Biochemist: The target is a HigA family addiction module antidote protein from Bacteroidota.

Target sequence: MGKARRSQTDIALHPGEIIMDELEARAIMKSAFAEQLGMKPGHFSELLHCKRNVSAATAIKLEDLLGIKAEYWLRVQVYYDLFMERNKKMSLA

Starting minibinder: DKAVQRMRDAMRYVLELKPYVGDEGMKRVQALIRKYKVIRDEIRRVRKMAEDGVDPKKVEKIRKKLEKKIKKFAKEAEKFVAEAREELARQ

The predicted pose of the binder on its target:
């Protein structure tokens, strides 16, 4: 119990994780990036910890700031949500 | 770092193909995601060791081993992308 070794989060990536990886690789401070996004620090923290989804507006800003297409961010978000929901339904059945 | 960038780019391409792969392809994508997360955690640990002032020679040895893992993963992910694109082109 408490071990998430076979958790669905082990085999799926939320856009927040990818944002965090890009910031680390580019040596960008979280607080500075939240400001560039126009996002409250608490909301950005929720995004990085996969507790908040990427909106279309945020996806466009991510493209502007990181050079990665807005559609990519939104697609990753959609497939993560569907994956998690499908596995939740299957687990309950 | 060029190896880390290669790994991140390869994983991005894997995720772009995820919606178009079949069940076998999906199992391979999931395996790549799991490996990616393990390597990412290792990168973070090595970075923290360096920040904490751990012996530079020890950190460099670990970093070199990690770089080999990163390159191997990137090649594995790139091979998957190439194979998946070829499969889709036959459809």
């Amino acid at each position: 119990m408490g071990k998430a070794r076979r958790s669905q989060t082990d085999i799926a990536l939320h856009p927040g994780e990818i944002i965090m990886d890009e910031l680390e690789a580019r040596a960008i401070m979280k607080s500075a990036f939240a400001e560039q996004l126009g996002m409250k620090p608490g909301h950005f923290s929720e995004l990085l910890h996969c507790k908040r989804n990427v909106s279309a507006a945020t996806a466009i800003k991510l493209e502007d700031l990181l050079g990665i297409k807005a559609e990519y961010w939104l697609r990753v978000q959609v497939y993560y949500d569907l994956f998690m929901e499908r596995n939740k339904k299957m687990s309950l059945a | 770092d060029k190896a880390v960038q290669r790994m991140r780019d390869a994983m991005r391409y894997v995720l772009e193909l995820k919606p178009y792969v079949g069940d076998e392809g999906m199992k391979r994508v999931q395996a790549l995601i799991r490996k990616y997360k393990v390597i990412r955690d290792e990168i973070r640990r090595v970075r923290k060791m360096a920040e904490d002032g751990v012996d530079p020679k020890k950190v460099e040895k670990i970093r070199k081993k990690l770089e080999k893992k990163i390159k191997k993963f990137a090649k594995e992910a790139e091979k998957f992308v190439a194979e998946a694109r070829e499969e889709l082109a036959r459809q």

All structures and binding effects here are computed, not measured.

What does the binder replacement Gln30Asn do?

Structural biologist: It scores about level with the starting design, which remains our reference, the best so far. Both amides rest against target Ile11, so the shorter one appears to suffice.

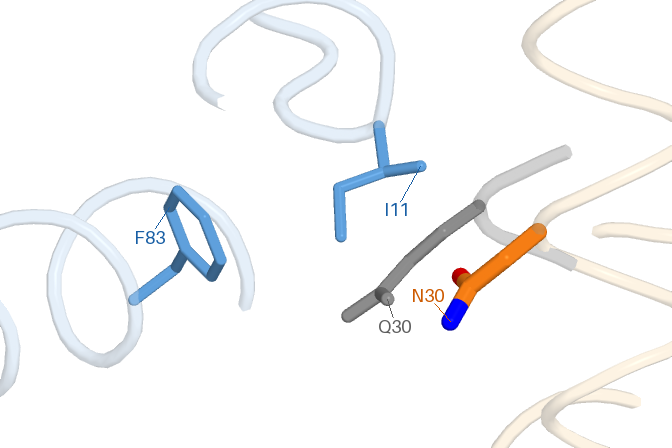
Gln30Asn near target Ile11 and Phe83, with the old side chain gray, the new one orange and target residues blue. The close-ups each come from a single predicted structure, whose polar contacts are dashed; only those that persist from model to model count as bonds in the text.

Biochemist: What about Leu15Phe, in the first helix?

Structural biologist: Predicted affinity is lower. Leucine touches both Leu13 and Tyr72 of the target, whereas phenylalanine keeps only Tyr72. The larger, flat ring probably fits this hydrophobic patch less well.

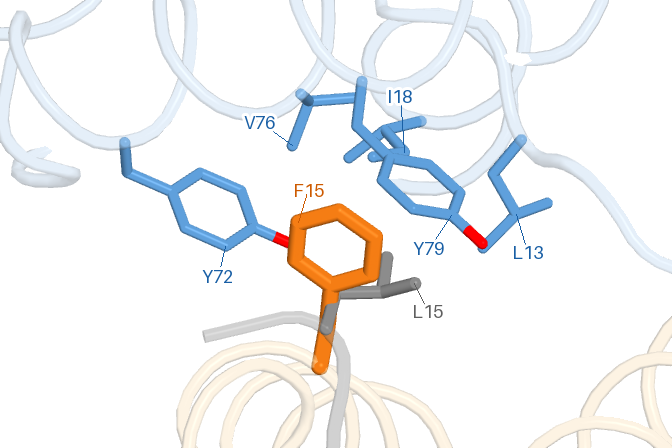
Leu15Phe with target Leu13, Ile18 and Tyr72.

Biochemist: And Arg12Ile, a turn away?

Structural biologist: The calculation strongly disfavors it. Arginine lies against target Ile68 and Tyr72. With isoleucine, the binder cannot be placed reliably, so there are no new contacts to interpret.

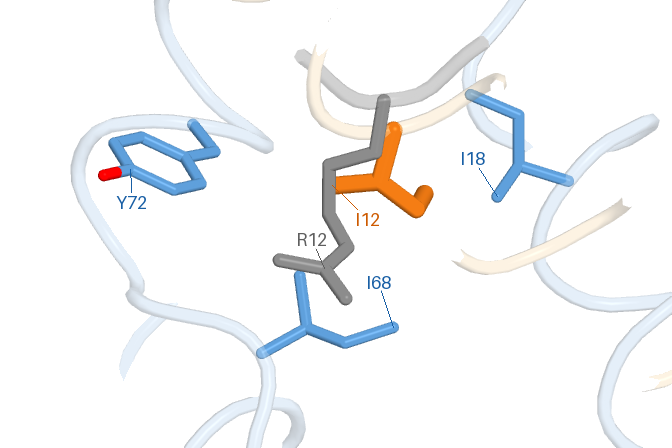
Arg12Ile with target Ile18, Ile68 and Tyr72.

Biochemist: How does Arg8Leu fare?

Structural biologist: Predicted affinity is much higher, and this becomes the reference. Arginine forms a salt bridge with target Glu22 and touches Ala25, but sits near the target's positive Arg26. Leucine instead fits against target Asp21 and Glu22, while binder Gln5 gains a hydrogen bond to that glutamate. Relief of repulsion and new packing may outweigh the lost bridge.

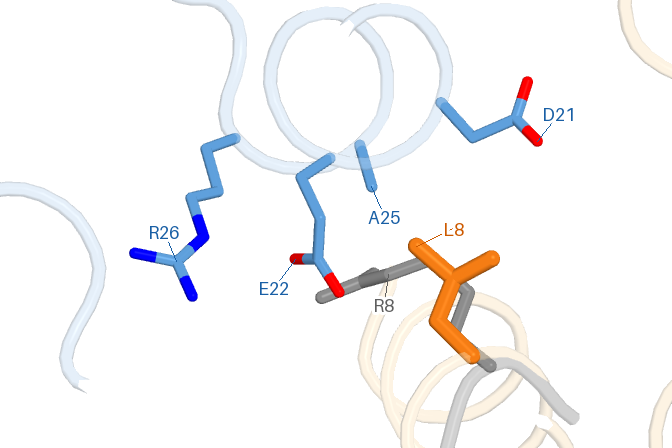
Arg8Leu with target Asp21, Glu22, Ala25 and Arg26.

Biochemist: What happens with Arg34Pro, in the second helix?

Structural biologist: It is predicted to be harmless, but is not kept. Either residue contacts target Ile11. Proline often disrupts helices, yet no net cost shows here.

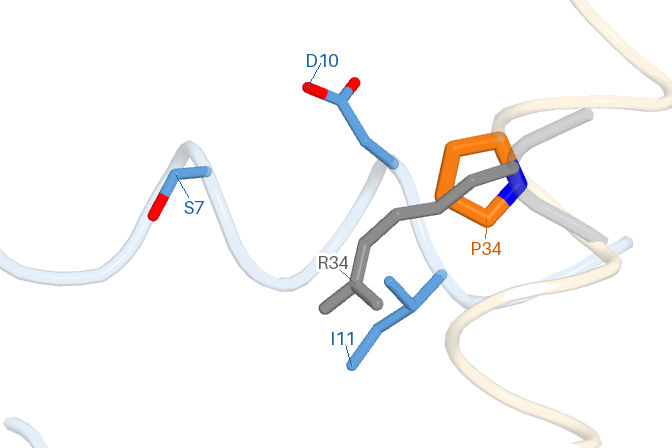
Arg34Pro beside target Asp10 and Ile11.

Biochemist: And Arg12Leu?

Structural biologist: It scores far below the reference. Leucine still meets target Ile68 and Tyr72, although binder Glu16 loses its contact with that tyrosine. The contacts hardly explain so large a drop. Taken with the isoleucine result, it suggests that arginine's length or charge matters.

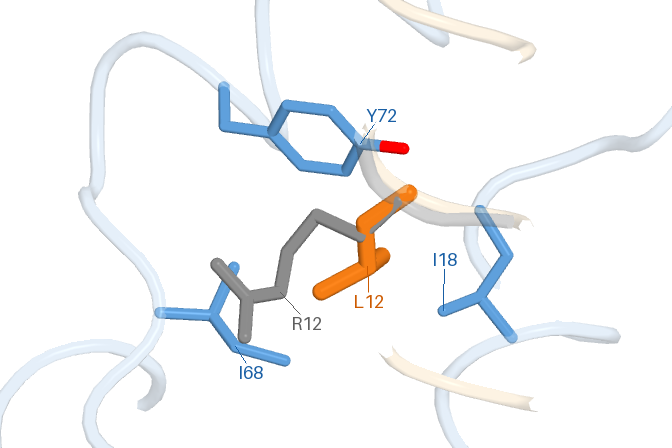
Arg12Leu with target Ile18, Ile68 and Tyr72.

Biochemist: What does Asp1Asn do at the binder's tip?

Structural biologist: Predicted affinity is essentially unchanged, and the reference stands. Both residues only graze target Ala25, which may be why the charge matters little.

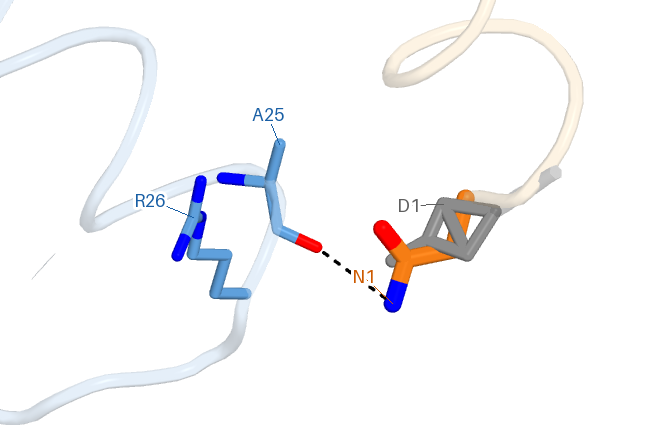
Asp1Asn near target Ala25 and Arg26.

Biochemist: How about Leu8Phe?

Structural biologist: It is predicted to be very harmful. The ring keeps contact with target Asp21 but trades Glu22 for Ala25. Hydrophobicity alone seems insufficient here, and leucine's size and shape probably suit the surface better.

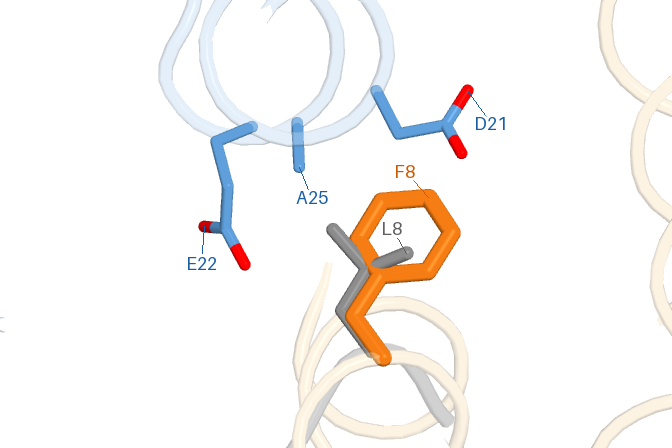
Leu8Phe with target Asp21, Glu22 and Ala25.

Biochemist: What comes of the round with Lys37Met?

Structural biologist: The calculation disfavors it. Lysine touches target Leu13, donates a hydrogen bond to the backbone of target Ala12 and pairs with target Glu17. Methionine preserves only the Leu13 contact, which points to the value of lysine's charged tip.

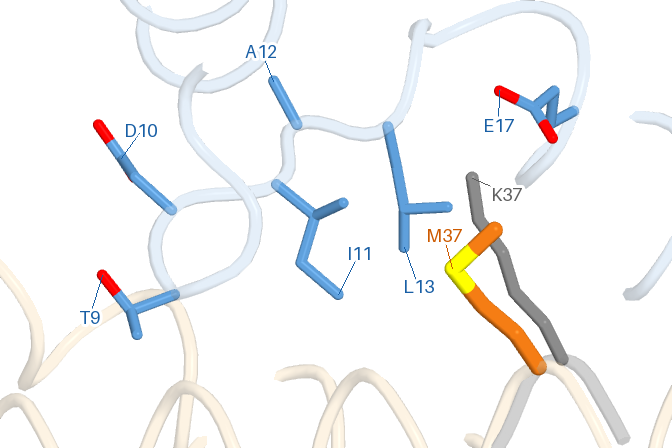
Lys37Met with target Ala12, Leu13 and Glu17.

Biochemist: And Arg44Lys, further along that helix?

Structural biologist: It scores below the reference. Arginine forms salt bridges with target Asp21 and Glu24, while lysine scarcely reaches either. The charge is the same, so arginine's longer reach and broader head are the likely difference.

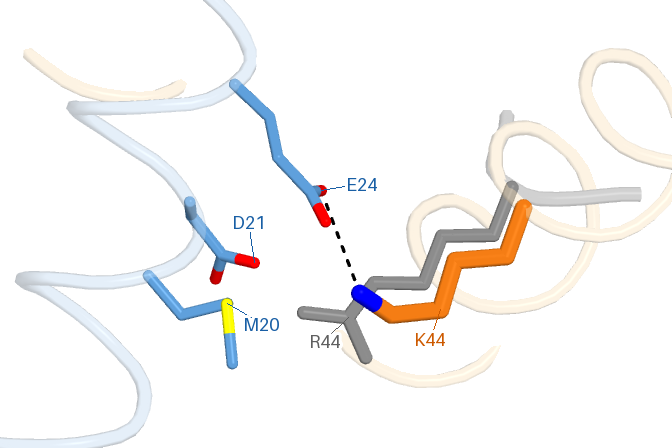
Arg44Lys with target Met20, Asp21 and Glu24.

Biochemist: What about Arg40Glu?

Structural biologist: Predicted affinity is far lower. Arginine pairs with target Glu17 and Asp21, and the glutamate variant has no dependable bound arrangement. A negative charge facing those two carboxylates presumably turns attraction into repulsion.

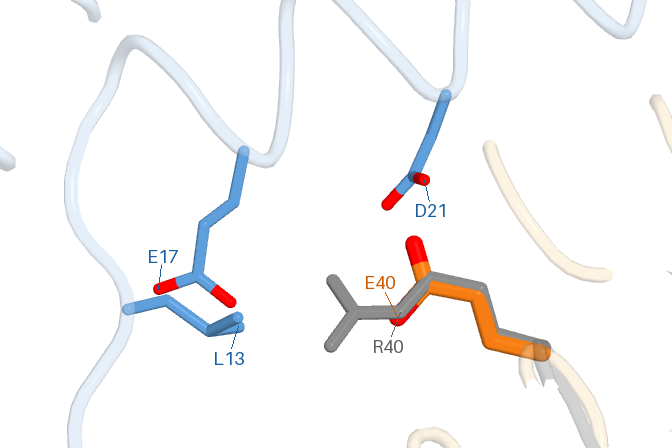
Arg40Glu laid onto the reference pose, with target Leu13, Glu17 and Asp21.

Biochemist: How does Lys18Arg compare, in the first helix?

Structural biologist: It is favored by the calculation and joins Leu8 in the new reference. Lysine has no consistent partner, but arginine lies against target Tyr79, plausibly because its flat guanidinium group suits an aromatic ring. Binder Arg34 also gains a salt bridge to target Asp10, and binder Lys37 a hydrogen bond to the backbone of target Thr9, so the benefit may be partly indirect.

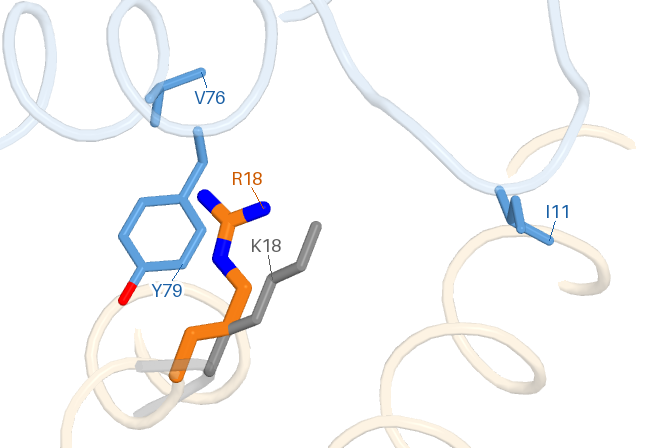
Lys18Arg with target Ile11, Val76 and Tyr79.

Biochemist: What does Leu15Pro do?

Structural biologist: It scores far below the reference. Leucine's packing against target Leu13 and Tyr72 disappears, leaving proline just brushing target Tyr79. Proline also lacks a backbone amide hydrogen and may distort the helix.

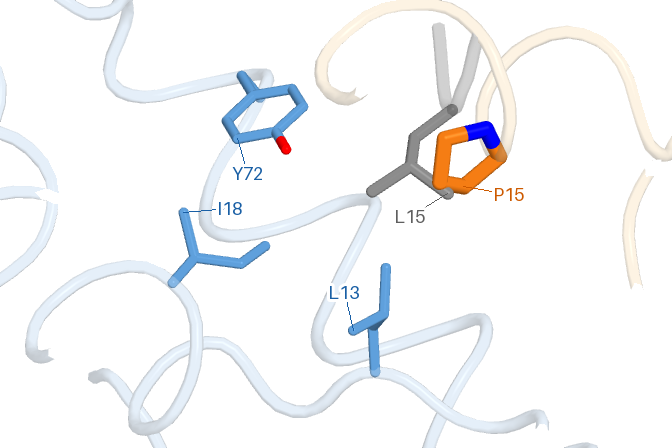
Leu15Pro with target Leu13, Ile18 and Tyr72.

Biochemist: And Gln5Asp?

Structural biologist: The calculation is indifferent, so glutamine stays. Its hydrogen bond to target Glu22 gives way to a faint contact with target Ala25, suggesting that the bond adds little overall.

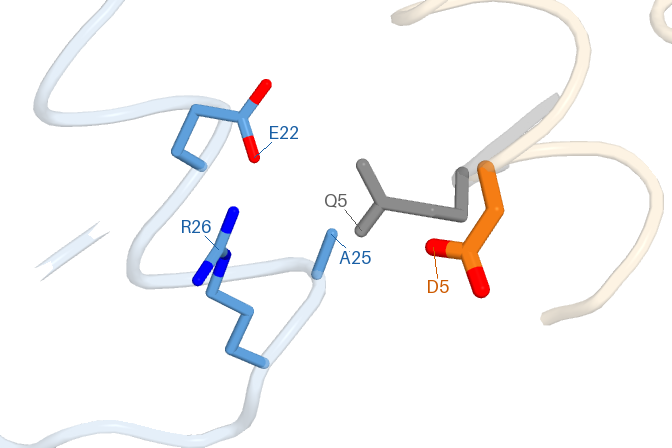
Gln5Asp near target Glu22, Ala25 and Arg26.

Biochemist: What happens with Pro19Arg?

Structural biologist: It scores about the same and is not carried forward. Proline touches target Tyr79, while arginine finds no lasting partner. A new salt bridge between binder Glu16 and target Arg75 may compensate.

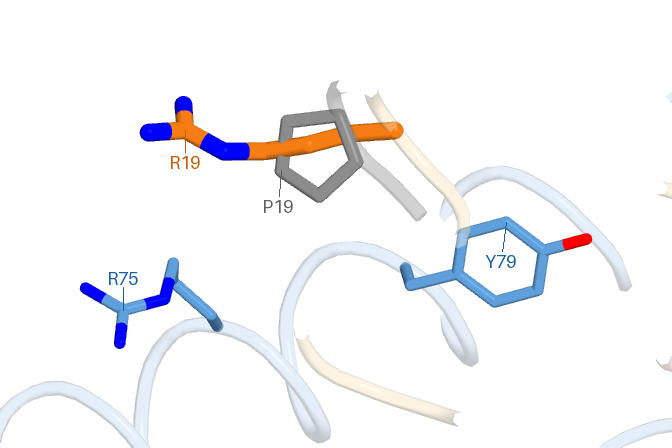
Pro19Arg with target Arg75 and Tyr79.

Biochemist: How about Glu16Tyr?

Structural biologist: That replacement is predicted to be harmful. Glutamate rests on target Tyr72, whereas tyrosine meets target Arg75. Binder Leu15 and Pro19 also lose their contacts with target Tyr72 and Tyr79, respectively, so the bulky ring may unsettle the neighboring packing.

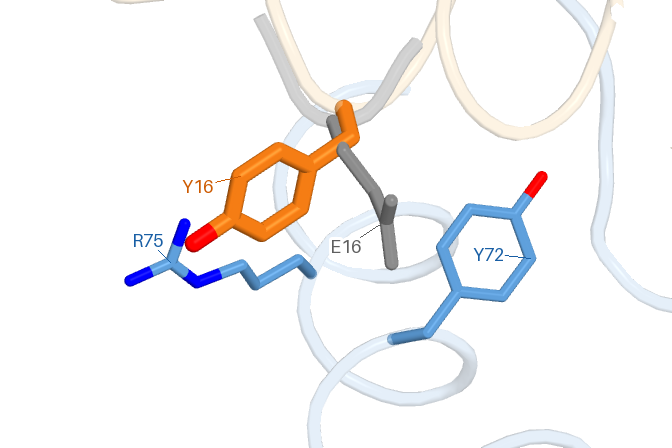
Glu16Tyr with target Tyr72 and Arg75.

Biochemist: Which design is best overall?

Structural biologist: The one carrying Arg8Leu and Lys18Arg. Its predicted affinity is much higher than the starting design's, and its interface is modelled with confidence.

Final sequence: DKAVQRMLDAMRYVLELRPYVGDEGMKRVQALIRKYKVIRDEIRRVRKMAEDGVDPKKVEKIRKKLEKKIKKFAKEAEKFVAEAREELARQ

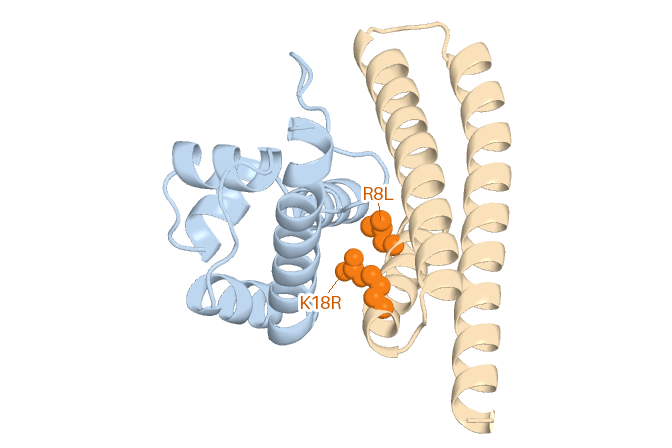
The final complex, with the target pale blue, the binder pale orange and the Arg8Leu and Lys18Arg side chains as orange spheres.

Biochemist: So what does this target want from a binder?

Structural biologist: The predictions favor two helices with different jobs. The first supplies well-fitted packing: Leu8 against target Asp21 and Glu22, Arg12 against target Ile68 and Tyr72, Leu15 against target Leu13 and Tyr72, and Arg18 against target Tyr79. The second presents positive charges, Lys37, Arg40 and Arg44, to the target's acidic stripe of Glu17, Asp21 and Glu24.

On the binder, the predictions disfavor phenylalanine at 8 or 15, arginine at 8, proline at 15, tyrosine at 16 and branched hydrophobic residues at 12. They also argue against removing the charge at 37, reversing it at 40 or shortening its reach at 44. Positions 1, 5, 19, 30 and 34 appear more forgiving, though each judgment rests on a single replacement.